The site on this hydrogenase maturation protease posed a mixed chemical problem: acidic side chains and a few arginines lay among leucines, valines and a proline, so a nanobody had to cover nonpolar surface without stranding a charge. Structures and outcomes alike were computed, with binding inferred from modelled complexes and never measured. Numbering runs sequentially along each chain, with no antibody scheme.

Target: MSARILVAGIGNDLLGDDGFGVTAIRRLAARGVPHDVRLHESGIAGIGLVQELLDGFEALVMLDAADRGAAPGTLHLLEVEVPDTATLSDERRRELMSDMHWTVPSLALILARALDALPPKVFILGCQPTEMGLGIGLSPAVDRAATEAVERVLALIATLSAGSGSGSLARREPVPAPAAASPSGVGR

Starting nanobody, the first baseline: QVQLVESGGGLVQAGGSLKVSCAASGRSLSFSSMAWFRQAPGKEREFVSGIRYKGRTQYADSVKGRFTISRDNTKNTVSLQMDSLKPEDTAVYYCAATRGFFTDVTGEAIYDYWGQGTQVTVSS

Predicted starting complex, target first:
């Protein structure tokens, strides 16, 4: 039985708070995850993430530093809807690909969708960085957020397992299955 | 680089209608989700309506059935048609846009670009 959920840590752990995703993945690995979850330390290698997705998953959860103008260390869990480039005209494909200001690892996700490898549910758990400068180690606010991110990801995994491929995050009604005796679902 | 400029605000009687528009400059926003937020004096800014790049819309419960969001990618604009206006709709209305591809456009934190706002006043 292959894993159903891929959790990927994005970023460069040599650039301060840009190491959030990689750090969170390492902490999640140390904590342990259910057998239907695969952890992937993607770093900055977008091709590696696409290669992992070719194995087929029901959900992707990405952990990444993302500047959204919030207080440092703020976490945002966001569901992603990736464009299907196969349905676009050549002009609209060029327009989409010419934008250099993408705030999501969008090119890897767009490629994965084009290869029919993108899971139907894709999430980003983003962390507001303090500063992405040279150096090893997270700022104190982002370091605390990386620990909190582990709990947020475990809760999301439980919701995705209880929802069994039909619910969205906006419809958080999972209840523990009697046979699993597992944790309650994540509330809205 | 990207600038959002709202227009069309003003004073209107309760029960009346008003259309606010938001023009984007700098780059095309055809792959952006866009939204309207509003802030009444002394209150927190709240979501009003949003439209994803594929055209699917979301509305706050307080405006459903009265407000209609639309976009025109050839003019790089988003508009909000406000019908059956009530005094509690009085607020500064802000246009916002994101380059992210999100299914839920109600969260203020996903928006990268914000306009200066336009005043809408509904008299009783």
């Amino acid at each position: 039985m292959s894993a159903r959920i891929l959790v990927a840590g994005i970023g460069n752990d040599l650039l301060g708070d840009d190491g959030f995703g990689v750090t969170a993945i390492r902490r999640l690995a140390a904590r342990g995850v259910p057998h239907d979850v695969r952890l992937h330390e993607s770093g900055i290698a977008g091709i590696g993430l696409v290669q992992e997705l070719l194995d087929g998953f029901e959900a992707l959860v990405m952990l990444d530093a993302a500047d959204r103008g919030a207080a440092p260390g703020t976490l945002h869990l966001l569901e992603v809807e990736v464009p299907d480039t196969a349905t676009l005209s050549d002009e609209r494909r060029r327009e989409l690909m010419s934008d250099m200001h993408w705030t999501v690892p969008s090119l890897a996700l767009i490629l994965a969708r084009a290869l029919d490898a993108l899971p139907p549910k894709v999430f980003i758990l983003g962390c507001q960085p303090t500063e992405m400068g040279l150096g090893i180690g997270l700022s104190p606010a982002v370091d605390r957020a990386a620990t909190e991110a582990v709990e947020r990801v475990l809760a999301l995994i439980a919701t995705l397992s209880a929802g069994s491929g039909s619910g969205s995050l906006a419809r958080r009604e999972p209840v523990p299955a009697p046979a699993a005796a597992s944790p309650s679902g994540v509330g809205r | 680089q990207v600038q959002l400029v709202e227009s069309g605000g003003g004073l209107v009687q309760a029960g009346g209608s008003l259309k606010v528009s938001c023009a984007a400059s700098g780059r095309s926003l055809s792959f952006s989700s866009m939204a309207w937020f509003r802030q009444a004096p002394g209150k927190e800014r709240e979501f009003v309506s949003g439209i994803r790049y594929k055209g699917r819309t979301q509305y706050a419960d307080s405006v459903k059935g009265r407000f209609t969001i639309s976009r025109d990618n050839t003019k790089n604009t988003v508009s909000l048609q406000m019908d059956s206006l009530k005094p509690e709709d009085t607020a500064v209305y802000y246009c916002a846009a994101t380059r992210g591809f999100f299914t839920d456009v109600t969260g203020e934190a996903i928006y990268d670009y914000w306009g200066q706002g336009t005043q809408v006043t509904v008299s009783s």

The first candidate combined Phe31→Asp in CDR1 with Phe101→Leu in CDR3. Phe31 had rested against the target's Leu88, Arg92, Glu95 and Leu96, while Phe101 had touched its Glu81, Pro83 and Trp102 and shared a backbone hydrogen bond with Glu81. Predicted recognition was poorer, and no reliable pose emerged. Losing two rings and placing a carboxylate near Glu95 could both have hurt.

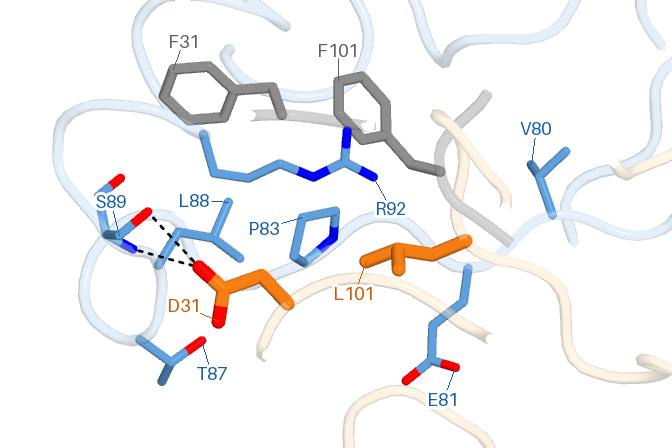
Phe31→Asp and Phe101→Leu near target Glu81, Pro83, Leu88 and Arg92, with old side chains gray, new ones orange and target residues blue. The close-ups each come from a single predicted structure, whose polar contacts are dashed; the description keeps to bonds found in a majority of the models.

Ser28→Val and Ser30→Tyr replaced two CDR1 serines that hydrogen-bonded to target Glu95. Binding-wise, the variant was predicted to be impaired, and its placement was uncertain. Valine has no hydroxyl, and tyrosine probably held its own too far out.

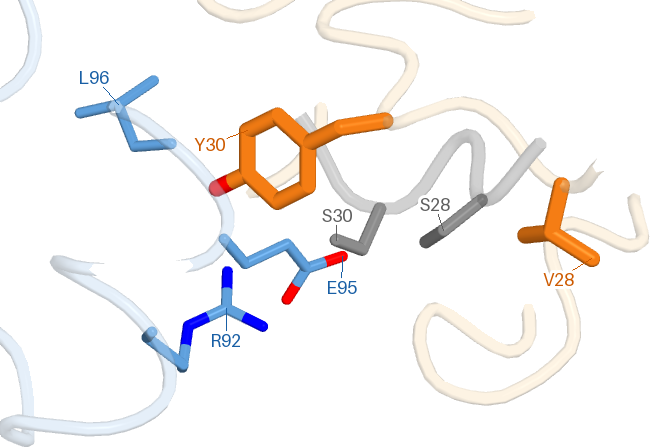
Ser28→Val and Ser30→Tyr overlaid beside target Arg92, Glu95 and Leu96.

Tyr53→Phe in CDR2 and Phe101→Tyr altered two rings that lay against target Pro83. The modelled hold was weaker, with no dependable pose. One hydroxyl had been removed and another added, and the contacts did not explain the loss.

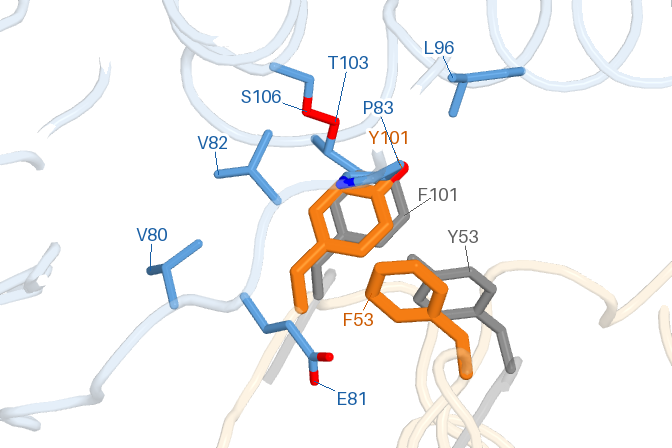
Tyr53→Phe and Phe101→Tyr around target Glu81, Val82 and Pro83.

In CDR3, Arg99→Lys came with Ile110→Phe. Arg99 had paired with the target's Asp99 and touched its His101; Ile110 had met its Leu78. Recognition was computed to be poorer, and the complex was ill defined. Lysine's shorter reach or phenylalanine's bulk may have spoiled the fit.

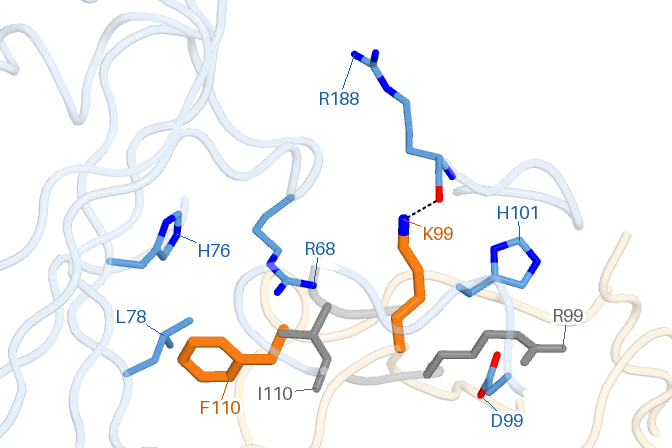
Arg99→Lys and Ile110→Phe near target Leu78, Asp99 and His101.

Tyr53→Phe and Phe101→Leu revisited the rings on target Pro83. Predicted binding was impaired, again without a trustworthy pose. Leucine may have covered too little surface, though its effect was not isolated.

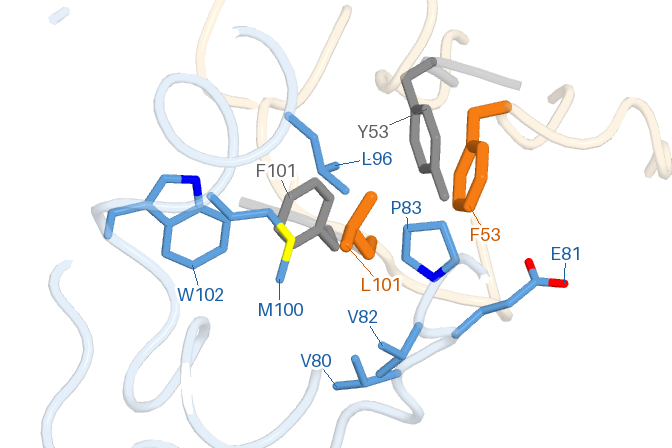
Tyr53→Phe and Phe101→Leu near target Glu81, Pro83 and Trp102.

Further along CDR3 came Ala109→Glu and Asp112→His. The alanine had touched target His76, and the aspartate had formed a salt bridge with target Arg68. The predicted hold was weaker and the orientation unresolved, plausibly because an ion pair was lost or glutamate crowded a small contact.

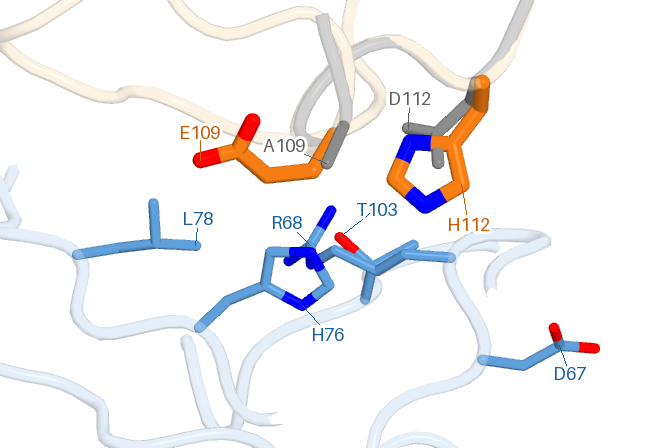
Ala109→Glu and Asp112→His overlaid near target Arg68 and His76.

Phe101→Trp and Thr103→Lys changed the residues whose backbones bonded to target Glu81 and Glu79, respectively. Predicted recognition was better, and this candidate became the baseline. Both backbone bonds survived. Trp101 kept the target's Pro83 and reached its Val82, Ser106 and Ile110, while Lys103 added a salt bridge to Glu79. The larger ring probably filled a mostly nonpolar recess as the amine complemented an acid; either could have driven the gain.

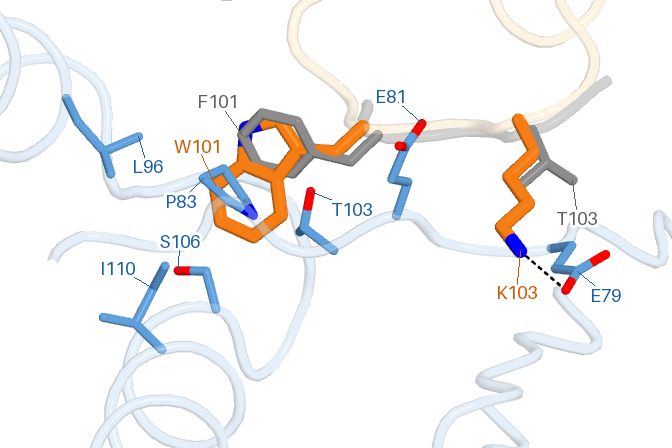
Phe101→Trp and Thr103→Lys with target Glu79, Glu81, Pro83, Ser106 and Ile110.

Trp101→Thr and Phe102→His replaced the indole in that recess and the neighboring ring on target Leu78 and Val80. Binding-wise, the variant was predicted to be severely impaired, with no credible pose. Smaller, more polar groups presumably covered both patches poorly.

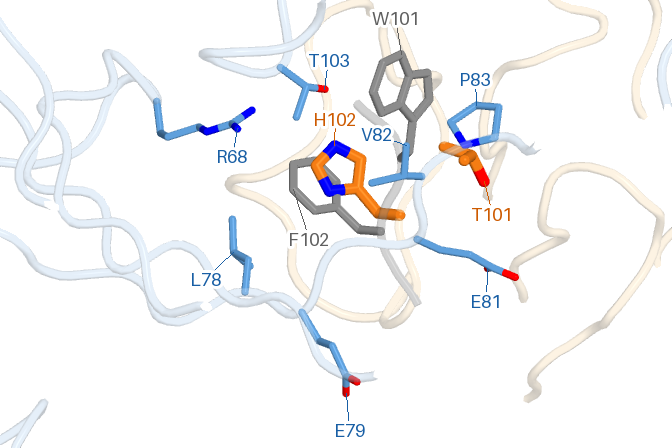
Trp101→Thr and Phe102→His overlaid near target Leu78, Glu81, Val82 and Pro83.

Phe102→Leu and Lys103→Gly removed the ring on target Leu78 and Val80 and the charge paired with Glu79. The computed hold was much weaker, and the nanobody found no settled position. Besides those losses, glycine may have loosened the backbone pairing.

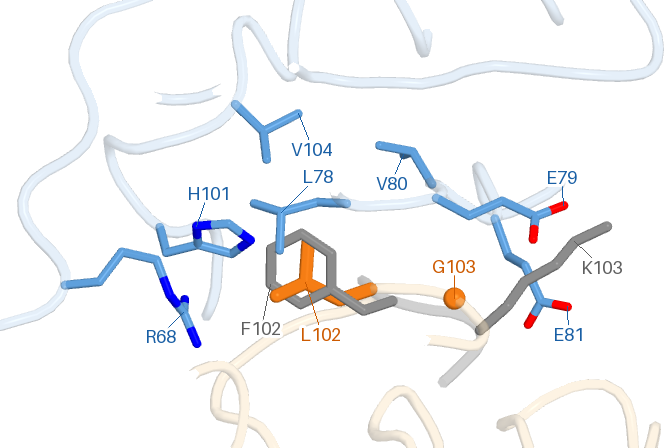
Phe102→Leu and Lys103→Gly beside target Leu78, Glu79 and Val80.

Arg27→Lys in CDR1 accompanied Tyr53→Asp. Arg27 had been bridging to target Asp99, and Tyr53 covering Pro83. Predicted recognition was far poorer, leaving the pose in doubt. Lysine kept the charge, so an acid replacing a ring near target Glu81 seemed the likelier, though unproven, cause.

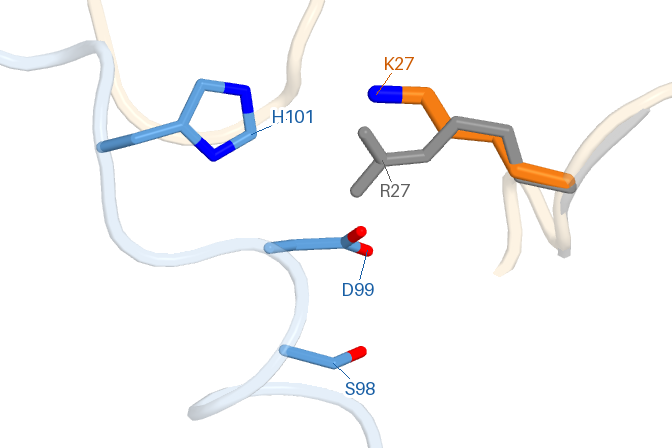
Arg27→Lys overlaid near target Ser98, Asp99 and His101.

Arg52→His and Lys54→Ile replaced two CDR2 residues that each formed a salt bridge with target Glu81. Binding was predicted to be greatly improved, and both mutations entered the baseline. His52 lay against Glu81, which Ile54 only grazed. The binder's Arg56 took over the salt bridge, and Tyr53 gained a hydrogen bond to the Glu81 backbone. Thinning a crowded cluster of positive charges may have allowed a closer fit.

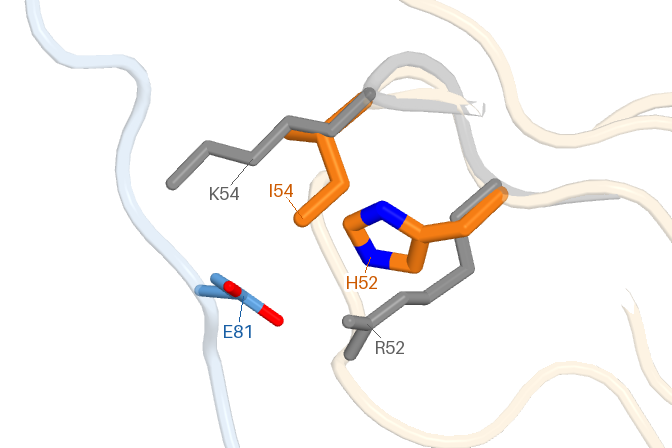
Arg52→His and Lys54→Ile around target Glu81.

Next came Trp101→Tyr and Ile110→Tyr. The tryptophan now also reached target Leu96, while the isoleucine touched Leu78 and bonded to Arg68 through its backbone. The modelled hold was much weaker. Tyr110 preserved its predecessor's contacts, but Tyr101 lost the target's Val82, Leu96 and Ile110, suggesting an underfilled recess.

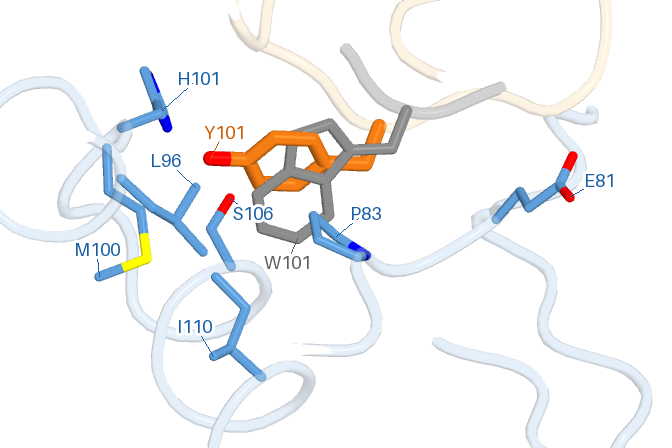
Trp101→Tyr among target Pro83, Leu96, Ser106 and Ile110.

Tyr53→Glu was paired with Tyr113→Arg in CDR3. Tyr53 had engaged target Pro83 and the Glu81 backbone; Tyr113 had no lasting contact. Computed recognition was far poorer. The pose moved, Glu53 lost the hydrogen bond and scarcely reached Pro83, and Arg113 found no steady partner. As with aspartate, an acid at 53 probably suited neither the proline nor nearby Glu81.

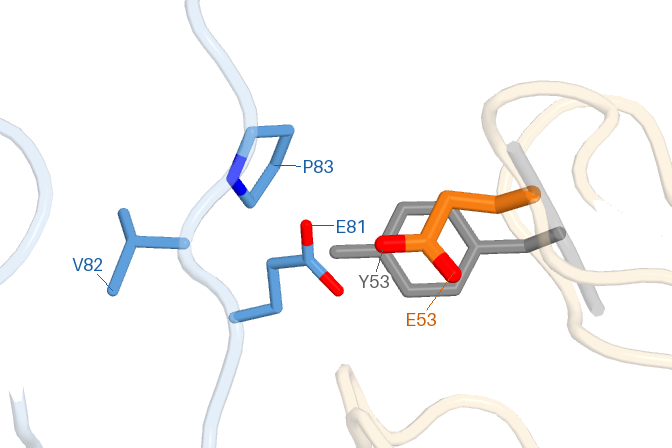
Tyr53→Glu beside target Glu81, Val82 and Pro83.

Ser28→Ile and Trp101→Glu replaced a hydrogen-bond partner of target Glu95 and the ring in the recess. Predicted binding was badly impaired, and no convincing complex formed. Burying a carboxylate among nonpolar residues was likely costly, and the lost hydroxyl may have added to it.

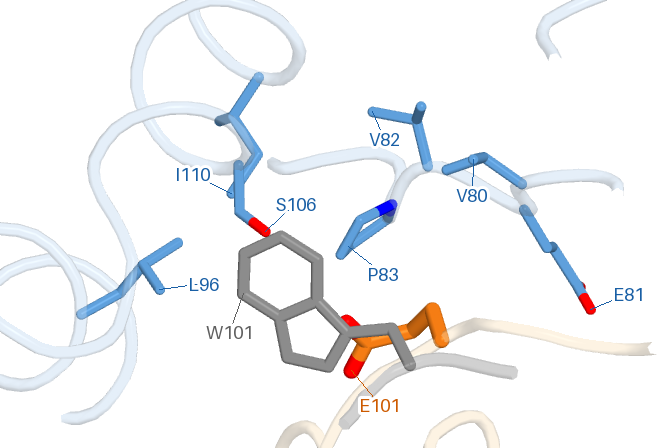
Trp101→Glu among target Val82, Pro83, Leu96 and Ile110.

Phe102→Tyr and Gly107→Ile changed a ring on target Leu78 and a CDR3 glycine without a stable contact. The predicted hold was stronger, making this the new baseline. In a shifted pose, Tyr102 touched Leu78 and Val80 and hydrogen-bonded to target Arg68, while Ile107 also settled on Leu78. The added polar anchor and the extra nonpolar cover could each have helped.

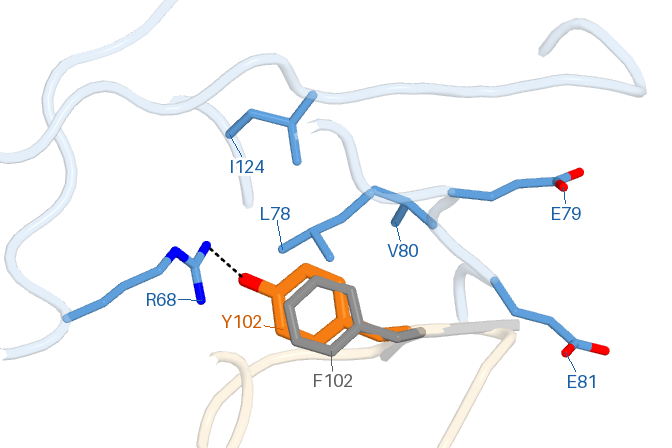
Phe102→Tyr with target Arg68, Leu78 and Val80.

Tyr53→Phe and Ile54→Arg altered the tyrosine on target Pro83 and the Glu81 backbone, and the isoleucine that brushed Glu81. Predicted recognition was essentially intact, and the baseline stood. Phe53 kept Pro83 but lost the hydrogen bond; Arg54 paired with Glu81 but approached the target's Arg113. As the pose shifted, Arg27 lost its salt bridge, Phe31 reached target Trp102, and Arg99 bonded to the target backbone at His101 and Thr103. Gains and losses apparently cancelled.

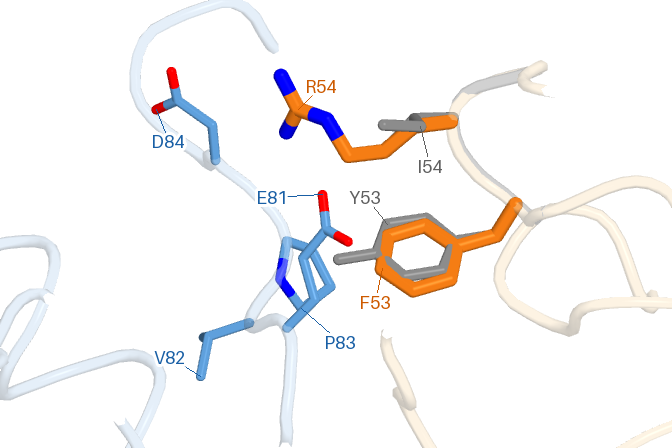
Tyr53→Phe and Ile54→Arg near target Glu81, Pro83 and Asp84.

The best design carried Arg52→His, Lys54→Ile, Phe101→Trp, Phe102→Tyr, Thr103→Lys and Gly107→Ile. Its interface was confidently modelled, and its predicted binding was far better than the starting nanobody's.

Final sequence: QVQLVESGGGLVQAGGSLKVSCAASGRSLSFSSMAWFRQAPGKEREFVSGIHYIGRTQYADSVKGRFTISRDNTKNTVSLQMDSLKPEDTAVYYCAATRGWYKDVTIEAIYDYWGQGTQVTVSS

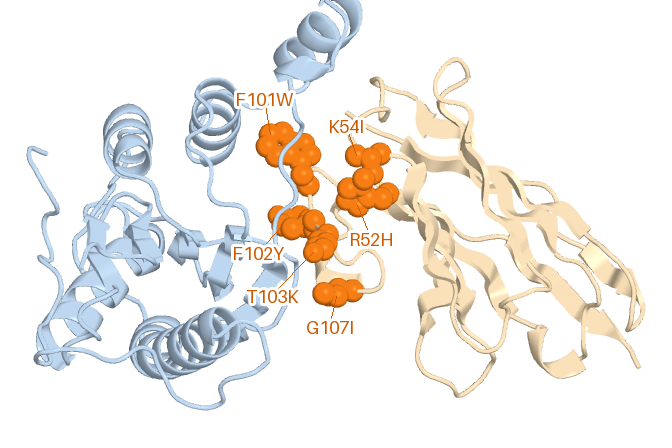
The whole final complex, with the target pale blue, the binder pale orange and the mutated side chains as orange spheres.

Although mutations were only tested in pairs, the predictions favored a consistent chemistry. CDR3 paired its backbone with target Glu79 and Glu81, placing tryptophan at 101 in the recess by Val82, Pro83 and Ile110, tyrosine at 102 between Leu78 and Arg68, and lysine at 103 against Glu79. Binder isoleucines at 107 and 110 covered Leu78. In CDR2, the favored arrangement was a ring at 53 on Pro83, with His52 and Arg56 meeting Glu81; an extra positive charge at 54 brought no evident gain. CDR1 supplied Arg27 for target Asp99, small hydroxyls at 28 and 30 for Glu95, and Phe31 for Leu88 and Leu96. The changes to avoid, by these predictions, were acids at binder positions 31, 53 and 101, anything smaller than tryptophan at 101, a smaller side chain at 102, and bulky replacements for the two serines.